Designing a minibinder against Cmr5

How does a small protein grip a helical surface where oily side chains lie among charged ones? It has to cover the nonpolar groups without stranding a charge away from water or a partner. That is the problem posed here by Cmr5, a CRISPR type III-B/RAMP module-associated protein from a Mycoplasmataceae bacterium. All structures and binding effects below are computed, and none is measured.

Target sequence: MSILKAFTGHLMEFAKEIKRVFPEDADLRTGYIFLEGLVKINPKSVILGWKECVNDLYKDQILEGNLDYFINKDYNSDLEGSQNKGKLLKTIDAFRERVRNMGEENKKKSMKYVQNLTKLCSMYFQNNKV

Starting binder, 79 residues: NEYSASMSDDQKERFLQIIAEKLKKDREETGDDDDDEREEELLSFARAFLEAIDSGGSGSDRTVYRSRFRAFLFLFLLL

Predicted starting complex, target first:
């Protein structure tokens, strides 16, 4: 199994688990639909986006298991110049509320998924260095 | 190149077709009449995302791509 297939498979498992925890959340259903489409058509764009938006910025915090860092982070400055910044902030607020409403076991599970995805992403791009 | 996520025109159309099909199936299963606005927002986001991929390669276009991908990740990373 390639690193890319391991990454996209694990990401889809993570998304399915979140959707299971919040089965009535319509935003999760539509977000899941987007993810399915992108993984199916262009899985390289998914792992590259993870590198640029997660690994390059937050790898150390993720590997330390610092979920509170992400729940409490101010994303205002990170979204400067973004199209539809107001809507993005509402999406982030809705997500944070979902995370706050998770039990501790689901929070630990979610962080573990994110850590594994980050490690797989790092492995994928190491072979292209030099 | 490993830092490129380019898509052909056929891939872009198939991507949007897959999303539209899945939205239609989701509406049939839930029967939720107030999903129209949400569906249009997803399709609009998907089109903007595809534009960002095409524009990737310059610094300012790269910033837009990162912002759109980060928004997508907030549906799942911090879910």
């Amino acid at each position: 199994m390639s690193i890319l297939k391991a990454f996209t498979g694990h990401l889809m498992e993570f998304a399915k688990e979140i959707k299971r925890v919040f089965p009535e959340d319509a935003d999760l259903r539509t977000g899941y639909i987007f993810l399915e489409g992108l993984v199916k058509i262009n899985p390289k764009s998914v792992i590259l986006g993870w590198k640029e938006c997660v690994n390059d910025l937050y790898k150390d915090q993720i590997l330390e298991g610092n979920l509170d860092y992400f729940i409490n982070k101010d994303y205002n400055s990170d979204l400067e110049g973004s199209q539809n910044k107001g809507k993005l902030l509402k999406t982030i607020d809705a997500f944070r509320e979902r995370v706050r409403n998770m039990g501790e076991e689901n929070k630990k599970k979610s962080m573990k998924y994110v850590q594994n995805l980050t490690k797989l992403c790092s492995m994928y791009f190491q072979n292209n260095k030099v | 190149n490993e830092y490129s996520a380019s898509m052909s025109d056929d891939q872009k159309e198939r991507f949007l077709q897959i999303i539209a099909e899945k939205l239609k199936k989701d509406r049939e299963e839930t029967g939720d009449d107030d999903d129209d606005e949400r569906e249009e927002e997803l399709l609009s986001f998907a089109r903007a995302f595809l534009e960002a991929i095409d524009s990737g390669g310059s610094g300012s276009d790269r910033t837009v791509y990162r912002s759109r991908f980060r928004a997508f990740l907030f549906l799942f990373l911090l879910l």

Each mutant is built on and compared with the working design, meaning the best so far. Replacements are always in the binder, and the target's residues are labelled as such.

We begin with Phe49Leu, in the binder's second helix, where the ring rests against target Phe34 and Leu38. The mutant is predicted to be a weaker binder than the working design. Leucine makes no lasting contact, which suggests that this spot needs the reach of a ring as well as its oiliness.

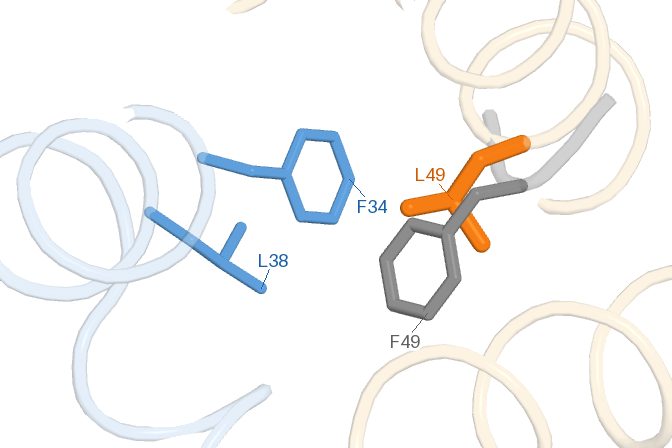
Phe49Leu beside target Phe34 and Leu38, with the old side chain gray, the new one orange and target residues blue. Throughout, dashed lines are the polar contacts of just the one model drawn; the description keeps to bonds found in a majority of the models.

Phe45Met+Phe69Arg changes a second-helix ring touching target Phe34 and a third-helix ring lying on target Val46, Gly49 and Cys53. For predicted binding, the pair is severely detrimental. The binder shifts, Met45 only grazes target Lys87, and Arg69 meets target Cys53 and Leu57. Losing aromatic cover is a likely cause, though either replacement could be responsible.

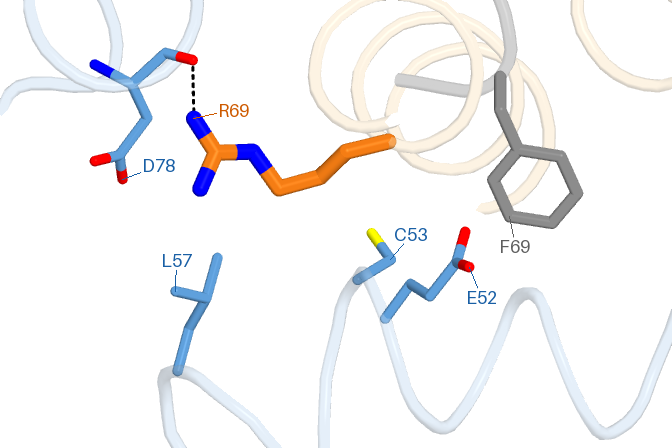
Phe69Arg near target Glu52, Cys53, Leu57 and Asp78, with the old binder laid onto the new pose.

In Ser67Leu+Leu79Phe, the third-helix serine hydrogen-bonds to target Ser82, and the terminal leucine just brushes target Phe95. The pair is computed to be binding-neutral. Leu67 touches target Ser82, while Phe79 settles among target Leu67, Phe70, Phe95, Ser110 and Val114. The new packing may offset the lost hydrogen bond.

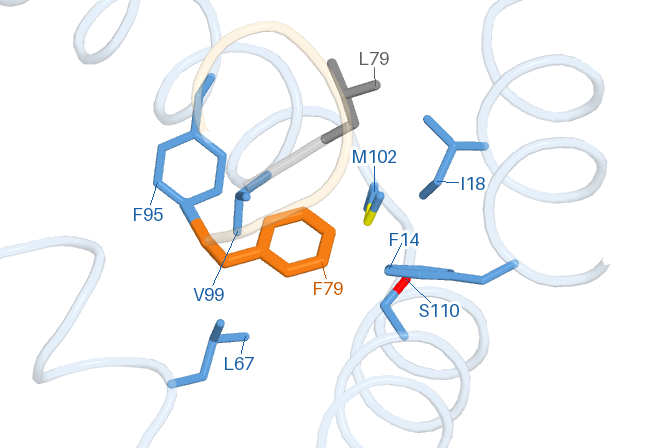
Leu79Phe near target Leu67, Phe95 and Ser110, with the old binder laid onto the new pose.

Tyr65Trp replaces a third-helix residue that hydrogen-bonds to the backbone of target Ser45. Modelled target engagement is comparable to that of the working design. Tryptophan lies against target Leu48, Gly49 and Glu52, so a ring appears to serve here even without that bond.

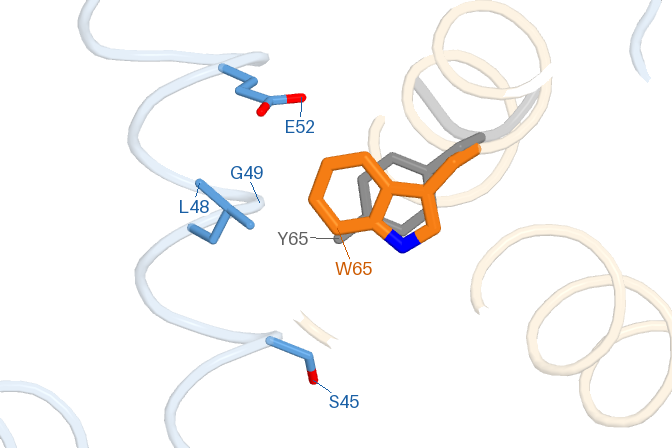
Tyr65Trp with target Ser45, Leu48, Gly49 and Glu52.

Ala71Lys lengthens a third-helix side chain touching target Leu88. The mutant is expected to match the working design. Lysine keeps the contact, probably through its carbon chain, leaving its charge free to reach water.

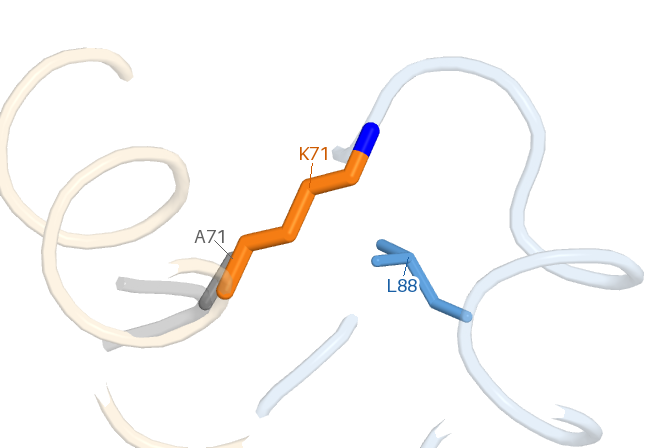
Ala71Lys beside target Leu88.

Leu42Val+Arg62Ala alters a second-helix leucine against target Thr30 and Phe34 and a third-helix arginine salt-bridged to target Glu52. The prediction is a far weaker binder. Val42 reaches only target Thr30, Ala62 holds no contact, and the pose moves. Lost packing, the lost charge pair or both could explain it.

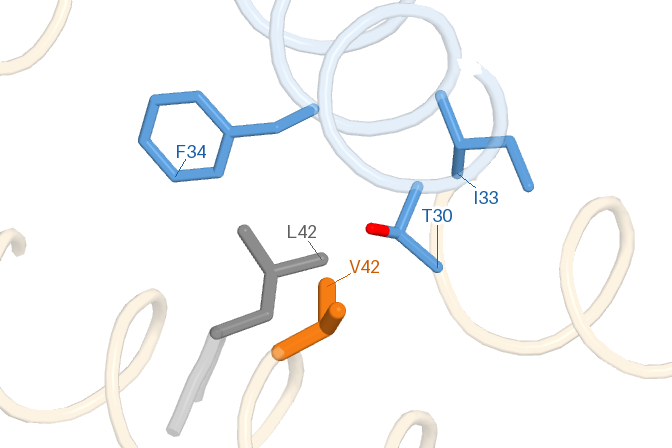
Leu42Val with target Thr30, Ile33 and Phe34.

Phe49Val+Phe76Gly removes the ring on target Phe34 and Leu38, along with a third-helix ring touching target Ala15, Gly31, Tyr32 and Leu35. For binding, this is modelled as strongly detrimental. Val49 loses contact, as leucine does there, and Gly76 merely skims the target. Both probably leave gaps, and glycine may also loosen the helix.

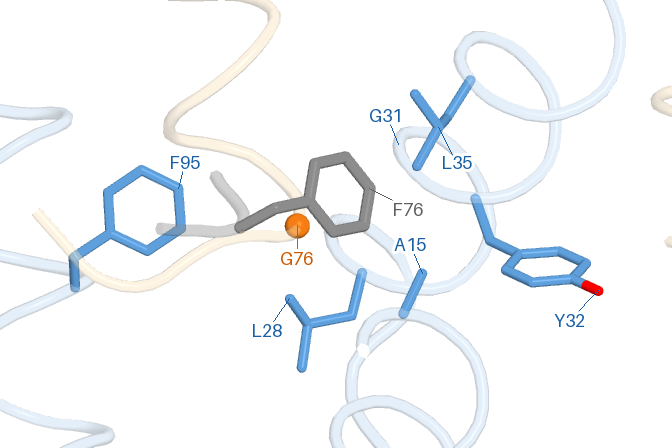
Phe76Gly among target Ala15, Gly31, Tyr32 and Leu35.

Arg14Glu reverses a first-helix charge that sits near target Lys40, on a side chain touching target Ile41. In the prediction, it is binding-neutral. Glutamate retains the Ile41 contact and removes the like-charge pairing, but forms no salt bridge. Water may screen charges at this spot.

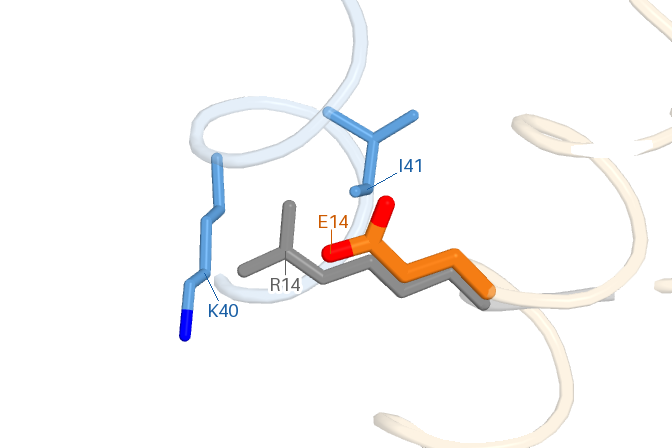
Arg14Glu beside target Lys40 and Ile41.

Arg62Tyr+Phe69Gln changes the partner of target Glu52 and the ring over target Val46, Gly49 and Cys53. Computed engagement is greatly reduced. The binder repositions, with Tyr62 making no stable contact and Gln69 touching only target Cys53. Both polar replacements at 69 accompany large losses, suggesting a need for a nonpolar face, although neither is tested alone.

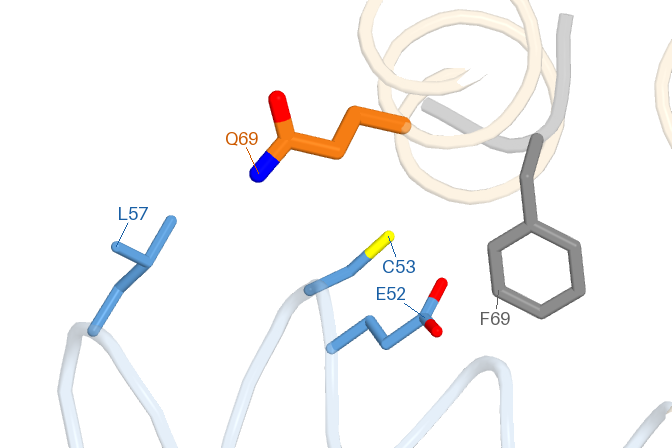
Phe69Gln near target Glu52, Cys53 and Leu57, with the old binder laid onto the new pose.

Leu79Tyr returns to the terminal residue that brushes target Phe95. This binder is predicted to underperform the working design. Tyrosine leans on target Phe95 but misses the wider pocket that phenylalanine finds. Its hydroxyl may be hard to accommodate in these oily surroundings.

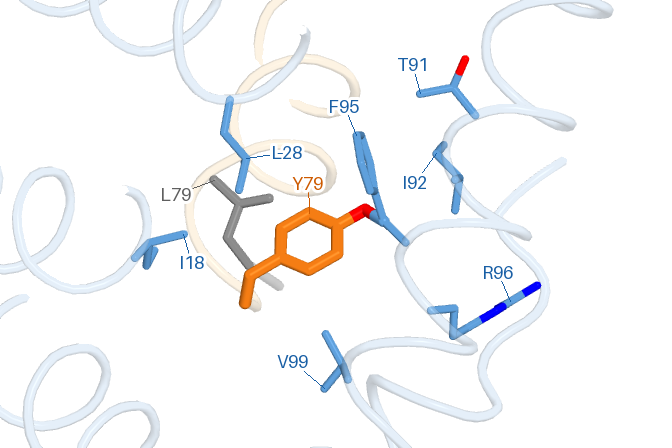
Leu79Tyr among target Ile18, Leu28, Ile92, Phe95 and Val99.

Ile19Leu+Gly56Tyr changes a first-helix residue against target Ile33 and Phe34 and a second-helix glycine with no lasting contact. It is a stronger predicted binder and becomes the working design. Leu19 keeps the same neighbors, while Tyr56 reaches target Leu48 and Glu52, hydrogen-bonding to the latter. That added surface is a plausible explanation, but the two replacements are not separated.

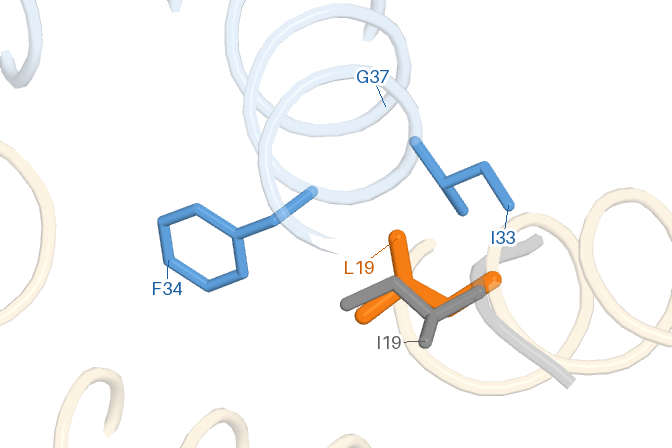
Ile19Leu with target Ile33, Phe34 and Gly37.

In Glu28Ala+Tyr65Phe, the first-helix glutamate has no regular partner. The tyrosine now hydrogen-bonds to the backbone of target Ser45 and Gly49 and touches target Leu48, Gly49 and Glu52. For computed binding, the pair is neutral. Ala28 stays clear and Phe65 preserves the packing, again suggesting that the hydroxyl is dispensable.

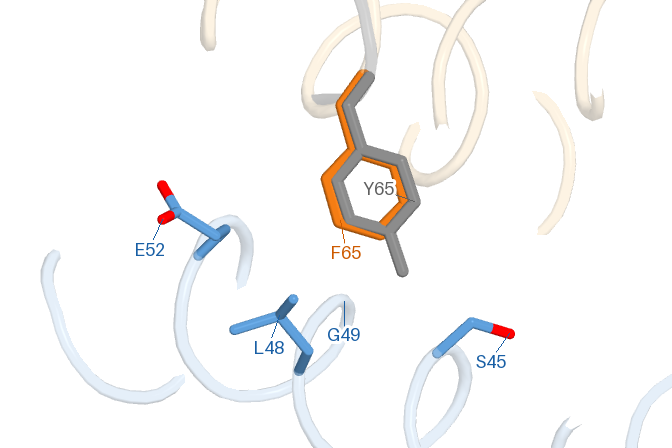
Tyr65Phe with target Ser45, Leu48, Gly49 and Glu52.

Ala5Ile+Phe74Ser involves a loop alanine that touches target Ser45 and makes a backbone hydrogen bond with target Asn42. The third-helix phenylalanine lies against target Tyr75, Leu79, Thr91 and Ile92. The pair is predicted to help binding, and both replacements are carried forward. Ile5 keeps its contacts and adds target Lys44 and Leu48. Ser74 hydrogen-bonds to target Asp78 and makes a backbone hydrogen bond with target Arg96. Fuller loop packing, the new polar bonds or both may supply the gain.

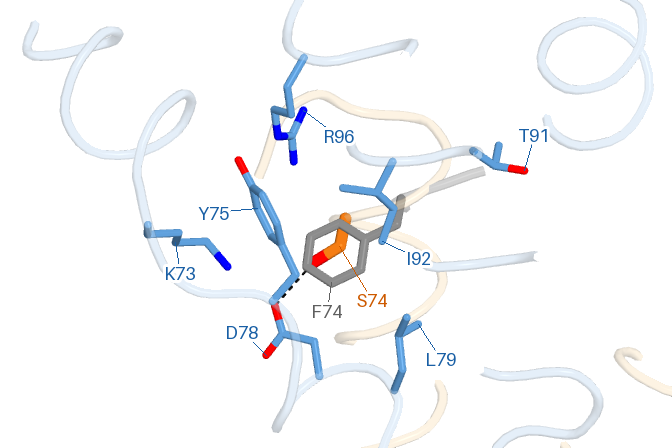
Phe74Ser among target Tyr75, Asp78, Ile92 and Arg96.

Asn1Trp+Phe76Val changes the unengaged first residue and a ring now resting on target Asp27, Leu28 and Gly31. Modelled engagement is reduced. Trp1 finds no partner, and Val76 retains only target Gly31. Together with the glycine mutant, this hints that 76 needs bulk, though neither test isolates it.

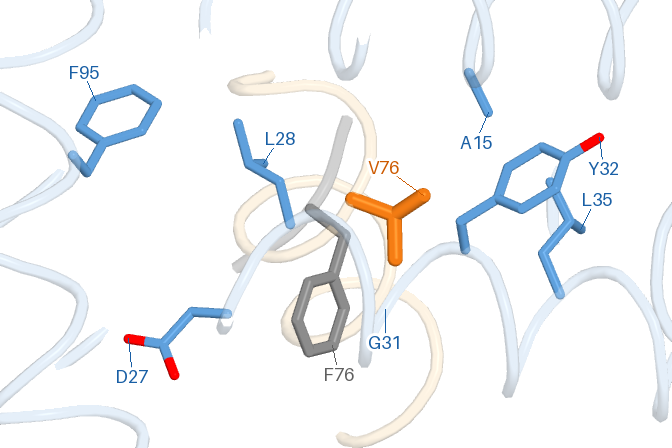
Phe76Val near target Asp27, Leu28 and Gly31.

Asn1Tyr+Ser67Tyr alters that same free end and a serine now hydrogen-bonded to the backbone of target Glu80. The mutant is expected to underperform the working design. Tyr1 grazes target Lys44, while Tyr67 contacts target Ser82, Gln83 and Leu88 and bonds to the Gln83 backbone. Binder Glu37 and Glu41 lose their salt bridges to target Lys87, which may outweigh the new contacts.

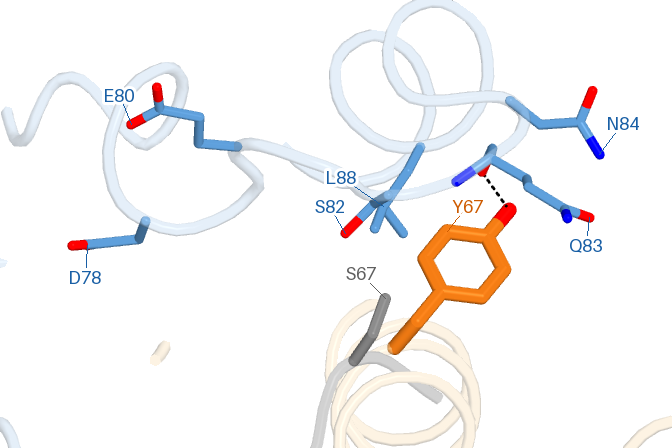
Ser67Tyr near target Glu80, Ser82, Gln83 and Leu88.

Ile18Phe enlarges a first-helix side chain touching target Lys40 and Ile41. The prediction is a stronger binder, and it becomes the working design. The ring lies across target Glu36, Gly37 and Lys40. Glycine has no side chain, so it probably leaves a shallow hollow that a flat ring covers well.

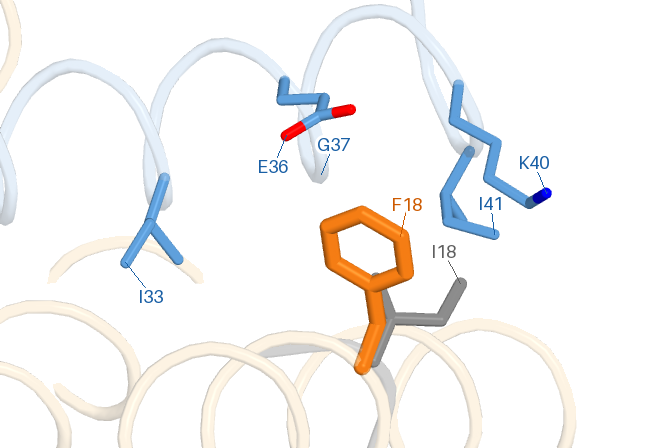
Ile18Phe with target Glu36, Gly37, Lys40 and Ile41.

Tyr65Arg+Leu73Glu changes the tyrosine that touches target Ser45 and Gly49 and bonds to the Ser45 backbone, plus a third-helix leucine against target Trp50. For predicted binding, the pair is severely detrimental. The pose changes, Arg65 has no lasting contact, and Glu73 only brushes target Cys53. Charges seem poor substitutes on this largely nonpolar patch, though their separate costs are unknown.

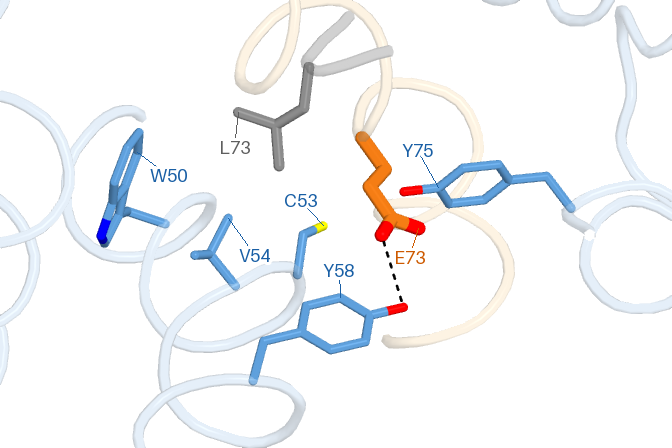
Leu73Glu near target Trp50, Cys53 and Val54.

The best design overall carries Ala5Ile+Ile18Phe+Ile19Leu+Gly56Tyr+Phe74Ser. It is predicted to bind far better than the starting binder, with a confidently modelled interface.

Final sequence: NEYSISMSDDQKERFLQFLAEKLKKDREETGDDDDDEREEELLSFARAFLEAIDSYGSGSDRTVYRSRFRAFLSLFLLL

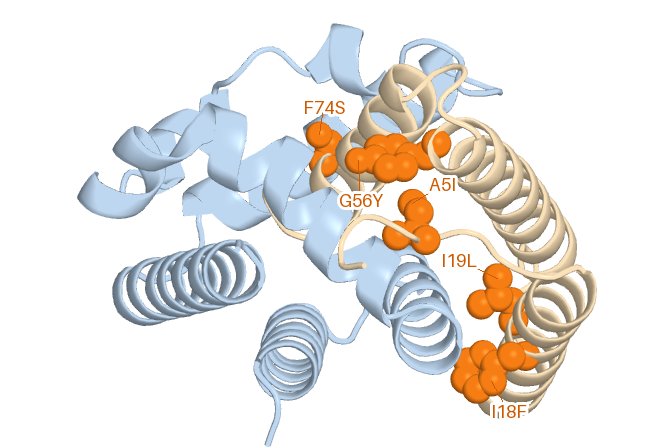
The final complex, with the target pale blue, the binder pale orange and side chains that differ from the start as orange spheres.

The predictions favor a broad nonpolar core. Binder Phe15, Leu19, Leu42, Phe45, Phe49 and Phe72 gather around target Phe34, while Phe69 and Leu73 cover target Trp50. Rings are favored at 49 and at 18, each supported by a single replacement, and apparently at 65, 69 and 76, near target glycines. The binder's terminal leucines fill further oily surface around target Phe14, Phe95 and Val114.

Around that core, the predictions favor Ile5 together with a small polar Ser74, and Leu19 together with Tyr56. The modelled complex also pairs binder charges with target Asp27, Arg29, Glu36, Glu52, Asp78 and Lys87, while positions 14 and 71 tolerate changes in charge. They argue against shrinking core side chains, putting polar or charged groups at 69 or 73, and placing tyrosine at 79. Both mutants lacking Arg62 fare badly, so it is prudent to keep it, although its own contribution is unresolved.